Client: My target is a Devosia type II toxin-antitoxin system toxin of the RelE/ParE family: MRAIYTPASLRDLKSIGDFIARDNSKRAKSFVAELRTSCRSLLSDSLRCPLQERWPGIRRMPVGNYLVLYLVLYRVLDDAVQIVRVLHSARDVDDLTH

My starting design is an 81-residue minibinder: MTEAQKELMRFVFEEFKDSVKLLREKGKLKDPRVARQVIRFGESILNFLEENREDLPEMLKEFKEVFKEFLKEVEEAKKAQ

Co-folded model of the target and the binder:
């Protein structure tokens, strides 16, 4: 099982990095480590996260904690996990609606 | 770009190399559907690095070589069938 990333997910990662860097670099490094660990765990158990009704075939994995939560939206392919989006749950939703 | 963003892109770059390595080990380079998934992933990385070339010029140069070698391997695997 391997991970692949969409263009939108790469843009999401850049946007998140810009946002985190406003606080400090230690926080950005811990986010990178959390994301890496969470994505690696999907490679061993890709079906564990629930499907999203909004987008057929898309699953969502929370990363972080209740104060700073990101949602990884992904699809399971034959032998790959495709990372479709990486959203900041509170702020990205607000940005999309406004 | 911040250092955290550069680390994330390095992580994605390594994920691409791991995908190629796995395809090679599993004999899947000749499977057109699987190879196309990894080609599209590589194209996404290349386009992103081109858009950010002023921040990531060395990674762009490195990735171009890695991606070129992968595409060559895929083509050679198809011919061996």
């Amino acid at each position: 099982m391997r991970a692949i990333y969409t263009p939108a997910s790469l843009r999401d990662l850049k946007s998140i990095g810009d946002f985190i860097a406003r606080d400090n670099s230690k926080r950005a490094k811990s986010f990178v480590a959390e994301l890496r660990t969470s994505c690696r765990s999907l490679l061993s158990d890709s079906l564990r996260c629930p499907l999203q009704e909004r987008w057929p075939g898309i699953r969502r994995m929370p990363v972080g904690n209740y104060l700073v939560l990101y949602l990884v939206l992904y699809r399971v392919l034959d032998d790959a996990v495709q990372i479709v989006r990486v959203l900041h749950s509170a702020r990205d939703v607000d940005d999309l609606t406004h | 770009m911040t250092e955290a963003q550069k680390e994330l892109m390095r992580f994605v770059f390594e994920e691409f190399k791991d995908s190629v390595k796995l395809l090679r080990e599993k004999g899947k380079l000749k499977d057109p559907r699987v190879a196309r998934q990894v080609i599209r992933f590589g194209e996404s990385i290349l386009n992103f690095l081109e858009e950010n070339r002023e921040d990531l010029p060395e990674m762009l140069k490195e990735f171009k070589e890695v991606f070129k070698e992968f595409l060559k391997e895929v083509e050679e695997a198809k011919k061996a069938q």

Where does it sit?

Consultant: Its first two helices cover a helical face of the target, including Leu10, Lys14, Val32, Arg36 and Arg40, and the strand from Arg2 to Tyr5. The structures and binding effects are computed rather than measured, so they may be mistaken. Each variant is compared with the template, the best design so far.

Client: If Leu23Phe+Lys28Phe+Val38Met were the only difference from the template, would binding stay the same?

Consultant: No, it is predicted to fall sharply. In the template, binder Leu23 rests against target Arg2, while Lys28 and Val38 only graze target Asp79 and Arg2, respectively. The variant cannot be placed reliably, so crowding near Arg2 is only a guess.

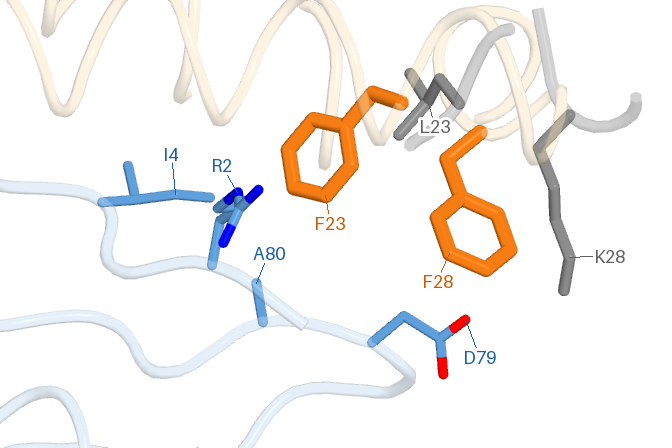
Leu23Phe and Lys28Phe near target Arg2 and Asp79, with old side chains gray, new ones orange and target residues blue. In every panel, a dashed line is a polar contact in that particular model; some don't hold up in repeat predictions, and the text doesn't count them.

Client: Which way does Val12Met+Glu15Lys+Arg33His shift affinity?

Consultant: Steeply downward, by prediction. Binder Val12 lies against target Tyr5 and Leu10, while Glu15 and Arg33 form salt bridges with target Arg40 and Asp78. No dependable complex emerges, but both charge pairs are probably lost, and Lys15 could repel Arg40.

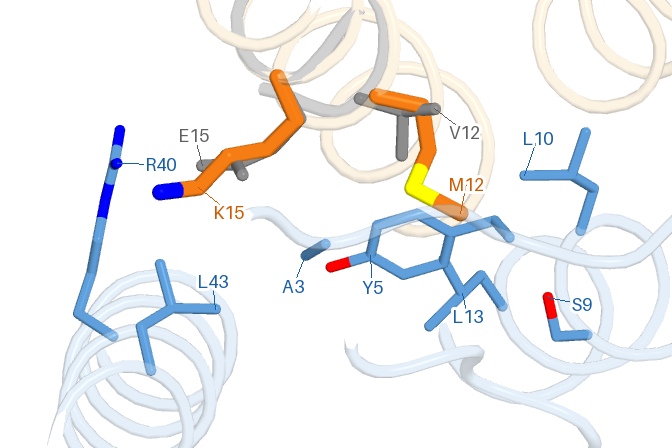
Glu15Lys and Val12Met overlaid on the template's pose, with target Tyr5, Leu10 and Arg40.

Client: Tighter or looser after Met1Val+Ser19Ala+Val38Leu?

Consultant: Much looser, as modelled. Binder Ser19 contacts target Arg2 in the template, and the other two residues merely brush the target. The variant's placement is uncertain, and these modest contacts don't explain the drop.

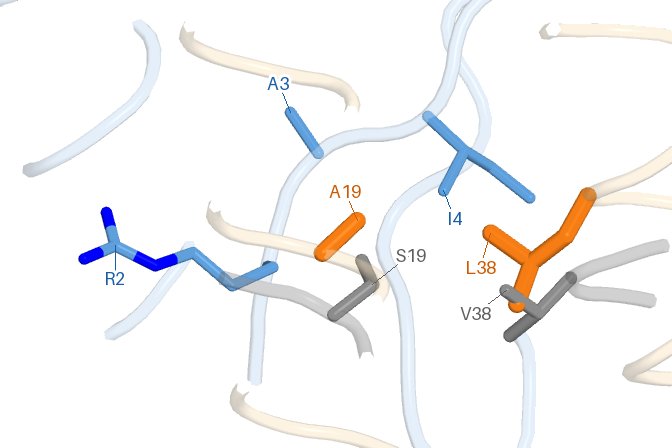
Ser19Ala and Val38Leu beside target Arg2, Ala3 and Ile4.

Client: What is your verdict on Gln5Lys: a help, a hindrance or neither?

Consultant: A predicted hindrance. Binder Gln5 hydrogen-bonds to target Asp18 and the backbone of target Lys14. Lysine yields no trustworthy structure; it may lose those bonds while putting a positive charge beside Lys14.

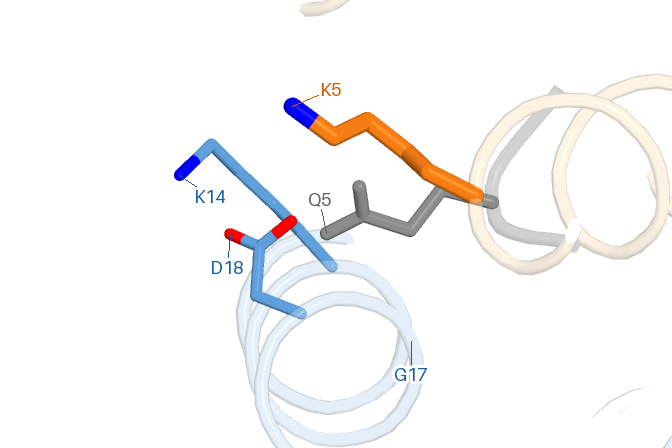
Gln5Lys with target Lys14, Gly17 and Asp18.

Client: Is Phe11Met worth synthesizing if I want tighter binding?

Consultant: Likely yes: predicted binding improves, and this becomes the template. Both side chains lie against target Arg36, so the contacts don't explain the gain. Flexible methionine may simply fit there more comfortably than a rigid ring.

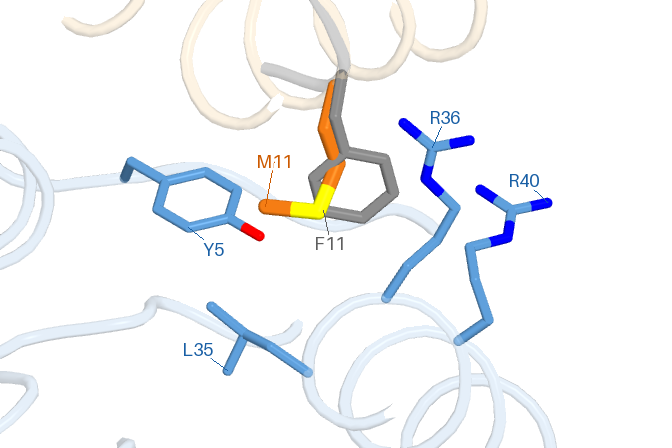
Phe11Met with target Tyr5, Leu35 and Arg36.

Client: With Leu22Asp as the only change, would binding remain the same?

Consultant: No, it is expected to increase, and the mutation joins the template. Leucine touches target Met1 and Arg2; aspartate keeps the Arg2 contact and adds a salt bridge to it. That pairing apparently outweighs the like charge of nearby target Asp79.

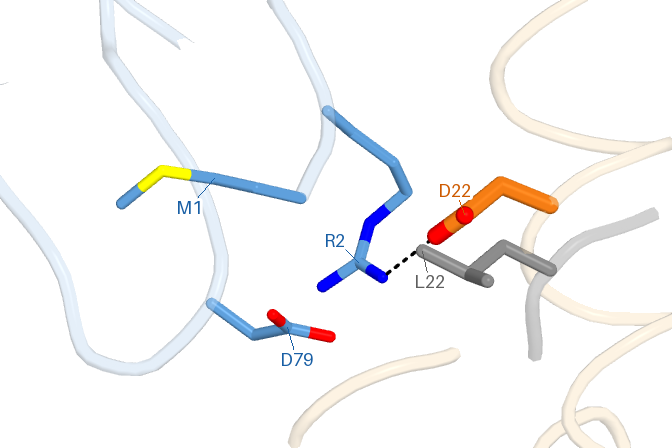
Leu22Asp among target Met1, Arg2 and Asp79.

Client: Predict the direction in which Met11Lys+Glu15Ile+Lys26Val moves affinity.

Consultant: Downward, with a large computed loss. Binder Met11 nestles among target Tyr5, Val32, Leu35 and Arg36, Glu15 pairs with target Arg36 and Arg40, and Lys26 is peripheral. The variant has no reliable placement. Putting charge in a greasy patch and removing salt bridges could both contribute.

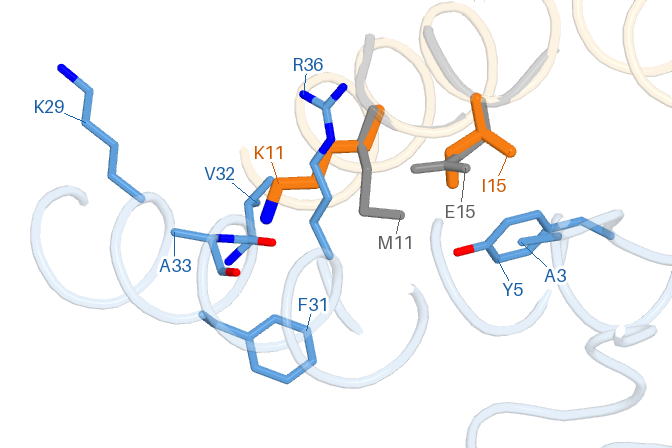
Met11Lys and Glu15Ile overlaid on the template's pose, with target Tyr5, Val32 and Arg36.

Client: Does Gln5Glu make binding tighter or looser?

Consultant: Far looser in the prediction. Glutamate gains a salt bridge with target Lys14, but gives up glutamine's hydrogen bonds and sits near negatively charged target Asp18. Binder Asn52 also loses its hydrogen bond to Lys14. In this template, those costs seem to dominate.

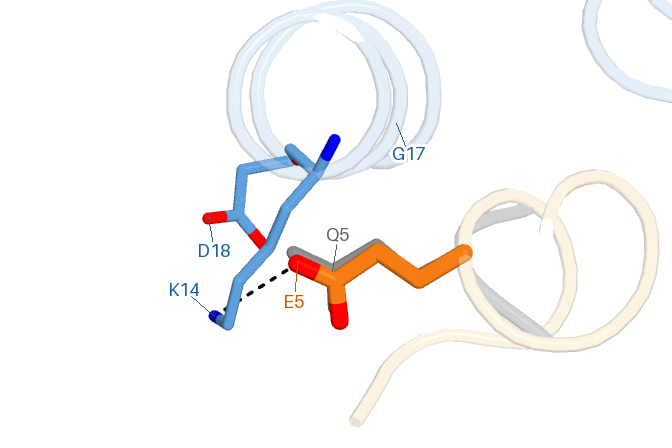
Gln5Glu beside target Lys14, Gly17 and Asp18.

Client: Is Ala4Val+Gln5Glu+Asn52Tyr a help, a hindrance or neither?

Consultant: A help to predicted binding, and all three enter the template. Where binder Ala4 touches target Gly17, valine also reaches Ala21 and Ala28. Binder Tyr52 leans on target Lys14 in place of asparagine's hydrogen bond, and Glu5 again pairs with Lys14 close to target Asp18. Since Gln5Glu alone does badly, the added nonpolar packing plausibly makes the difference.

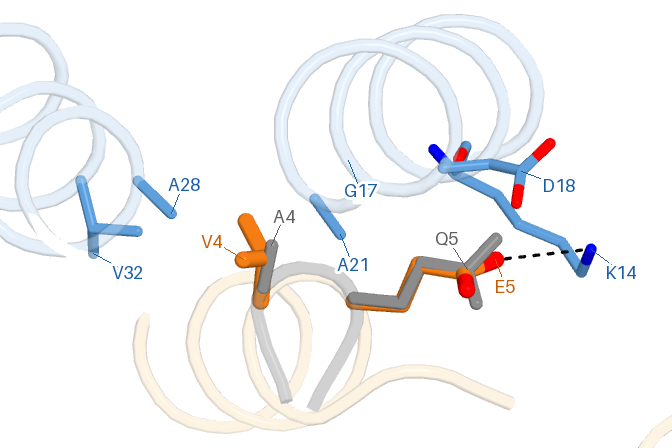
Gln5Glu and Ala4Val with target Lys14, Asp18, Ala21 and Ala28.

Client: Would Phe41Gln be worth making for tighter binding?

Consultant: No, it is predicted to bind much worse. Binder Phe41 covers Ile4 and Tyr5 on the target strand. Glutamine keeps Ile4 and hydrogen-bonds to the backbone of target Ala3, but loses Tyr5, while binder Asp22 loses its bond to the target Met1 backbone. A polar contact seems a poor substitute for the ring.

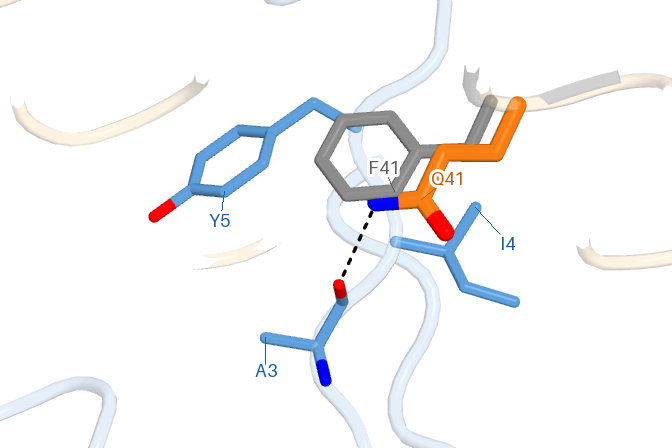
Phe41Gln against target Ala3, Ile4 and Tyr5.

Client: If only Gln37Tyr is introduced, does binding hold steady?

Consultant: No, computed binding drops greatly. Tyrosine keeps glutamine's contact with target Leu77 but loses the hydrogen bond to target Arg2. That arginine also loses its salt bridge with binder Asp22 and its packing with Leu23, suggesting that the bulky ring unsettles the surrounding network.

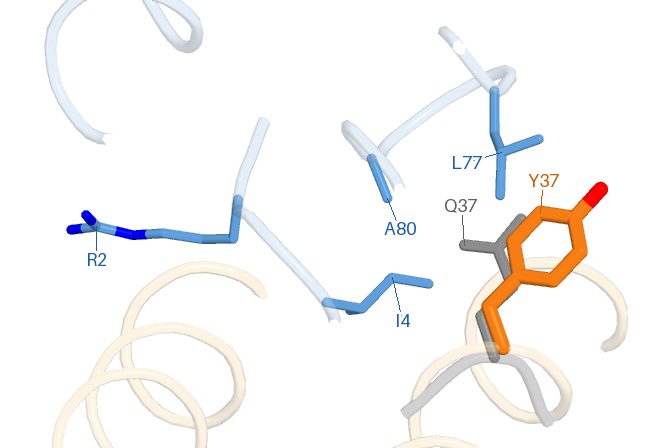
Gln37Tyr near target Arg2 and Leu77.

Client: In which direction does Glu5Gln shift affinity?

Consultant: Neither; predicted affinity is about unchanged, and the template keeps Glu5. Glutamine trades the salt bridge for hydrogen bonds to target Asp18 and the Lys14 backbone. This suggests that the earlier triple mutation owes its gain to Val4, Tyr52 or both.

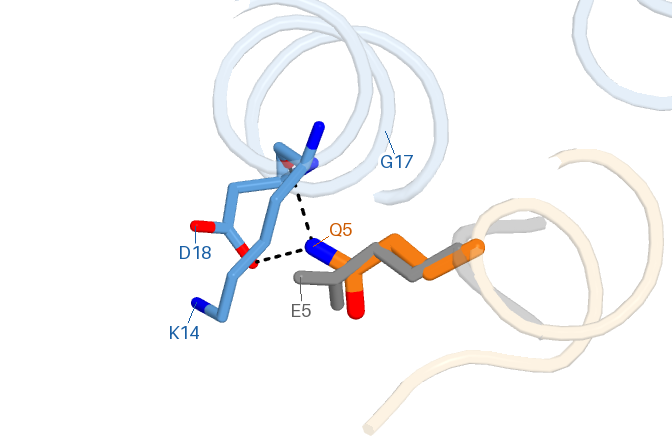
Glu5Gln with target Lys14, Gly17 and Asp18.

Client: Tighter or looser with Thr2Asp+Glu7Trp+Ser44Phe?

Consultant: Much looser, the prediction says. Binder position 2 still touches target Ala21, Trp7 extends from target Val32 to Ala28 and Lys29, and Phe44 meets target Thr6 as well as Pro7. These broader contacts don't explain the loss, and no single mutation can be blamed.

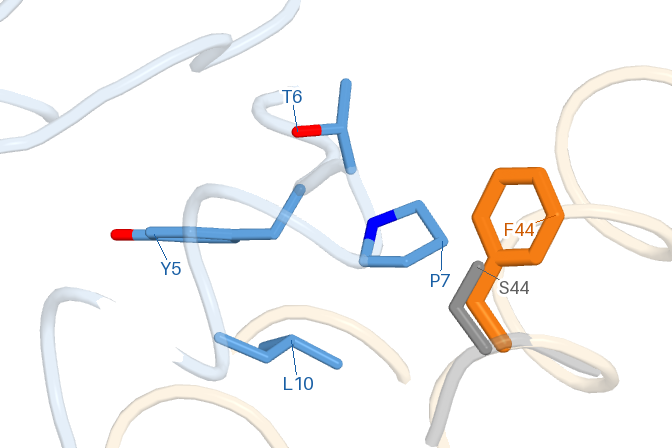
Ser44Phe beside target Thr6 and Pro7.

Client: Does Phe41Leu help, hinder or do neither?

Consultant: It is expected to hinder binding severely, and no credible complex appears. Leucine is still hydrophobic, so target Ile4 and Tyr5 may need the broad, flat surface of phenylalanine.

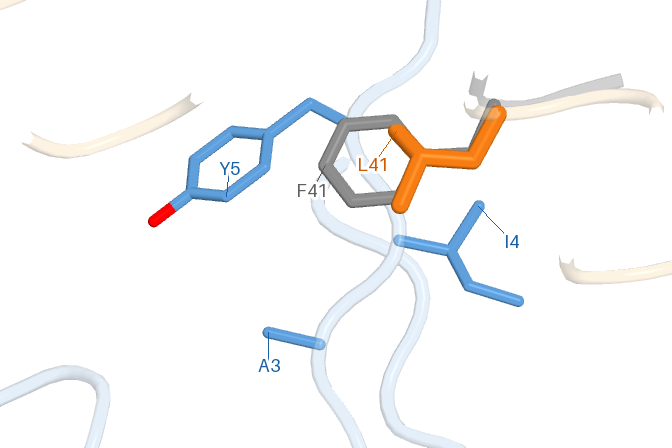
Phe41Leu with target Ala3, Ile4 and Tyr5.

Client: Should I synthesize Asp22Leu for tighter binding?

Consultant: No, modelled binding is weaker. Leucine still touches target Met1 and Arg2, but forfeits the backbone hydrogen bond to the first and the salt bridge to the second. Binder Lys26 also loses its pairing with target Asp79. This reversal supports the value of an acid at position 22.

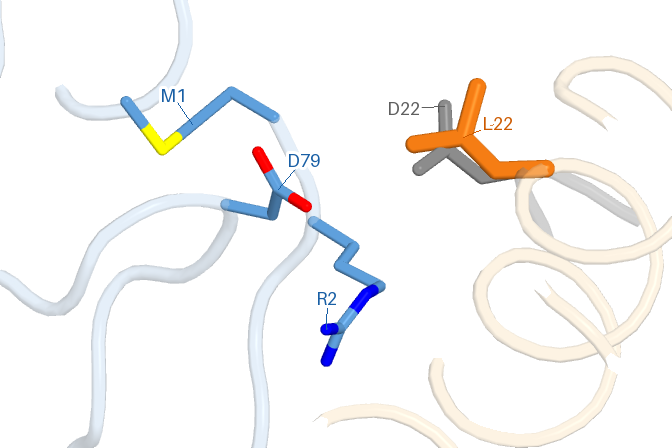
Asp22Leu among target Met1, Arg2 and Asp79.

Client: Would binding remain the same with Phe41Tyr alone?

Consultant: No, a large decrease is predicted. Tyrosine keeps the packing with target Ile4 and Tyr5 and adds a hydrogen bond to the Tyr5 backbone. However, binder Glu15 loses its salt bridge with target Arg40, and Asp22 loses its bond to target Met1 and its packing against Arg2. Accommodating the hydroxyl may shift the interface.

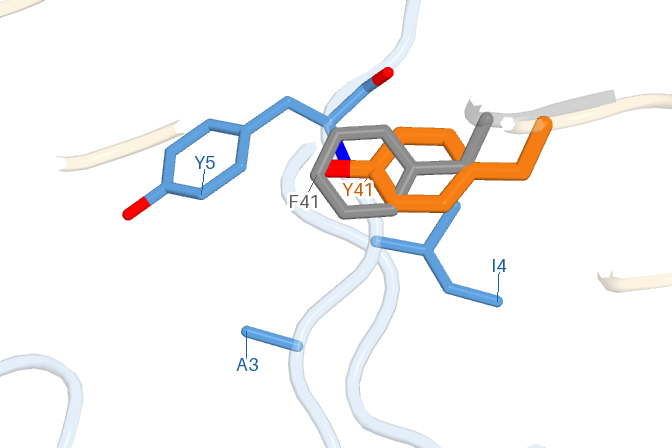
Phe41Tyr beside target Ala3, Ile4 and Tyr5.

Client: Which way do you expect Phe48Met to move affinity?

Consultant: Downward, by prediction. Binder Phe48 lies across target Leu10 and Lys14; methionine keeps Leu10 but exchanges Lys14 for Arg11. Binder Val12 also loses contact with target Tyr5, and Gln37 its bond to target Arg2. The ring may help seat both binder helices.

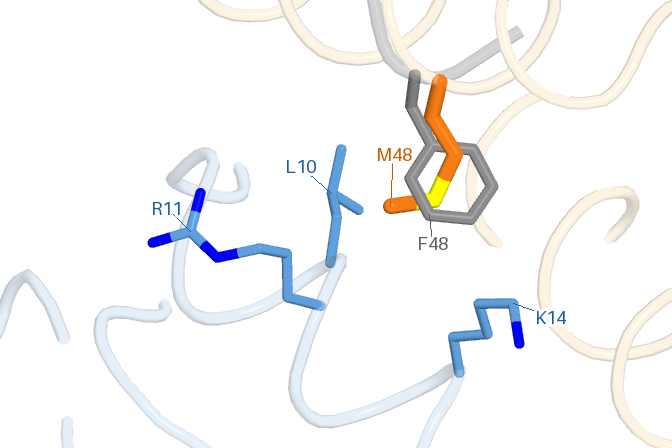
Phe48Met with target Leu10, Arg11 and Lys14.

Client: Tighter or looser after Phe41Asp?

Consultant: Far looser, as computed, with no convincing bound arrangement. A short, charged side chain presumably cannot replace the ring's packing against target Ile4 and Tyr5, and would be costly to bury.

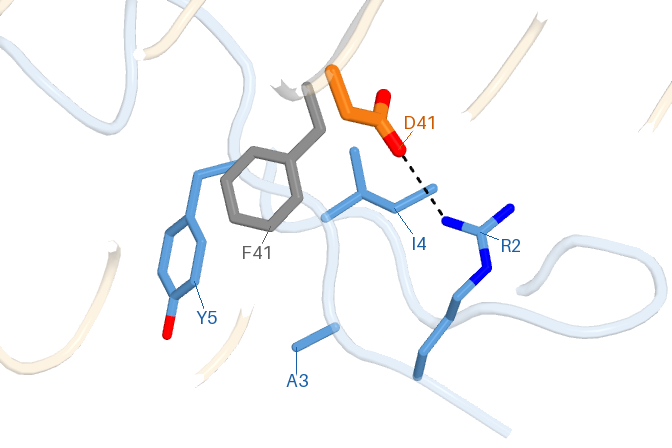
Phe41Asp near target Arg2, Ile4 and Tyr5.

Client: Which design comes out best overall?

Consultant: The one carrying Ala4Val+Gln5Glu+Phe11Met+Leu22Asp+Asn52Tyr. It is predicted to bind far better than the starting design, with a confidently modelled interface. Its sequence is: MTEVEKELMRMVFEEFKDSVKDLREKGKLKDPRVARQVIRFGESILNFLEEYREDLPEMLKEFKEVFKEFLKEVEEAKKAQ

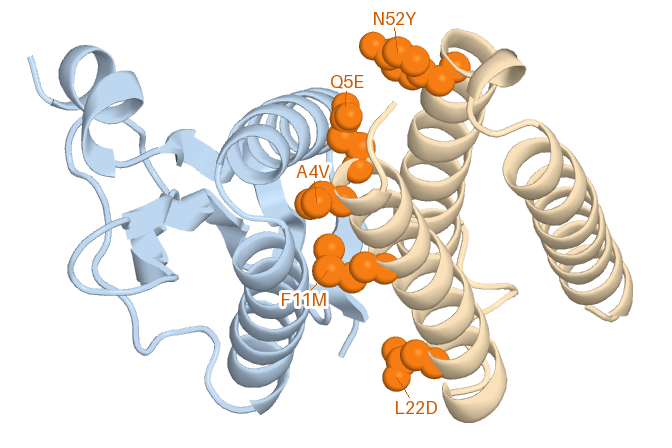
The whole final complex, with the target pale blue, the binder pale orange and side chains that differ from the start as orange spheres.

Client: So what does this target want from a binder?

Consultant: The predictions favor a closely fitted nonpolar center. Binder position 41 wants phenylalanine against target Ile4 and Tyr5, since glutamine, leucine, aspartate and even tyrosine fare far worse. Phenylalanine beats methionine at 48, whereas methionine beats phenylalanine at 11. Val4 and Tyr52 are favored together, and with them position 5 accepts glutamate or glutamine.

Around that center, they favor polar partners for the target's arginines: binder Asp22 and Gln37 for Arg2, and probably Glu15 for Arg36 and Arg40, though Glu15 changes only alongside other mutations. They argue against lysine at 5, glutamate there without the accompanying mutations, and tyrosine at 37. Avoid buying a new contact at the expense of established ones elsewhere.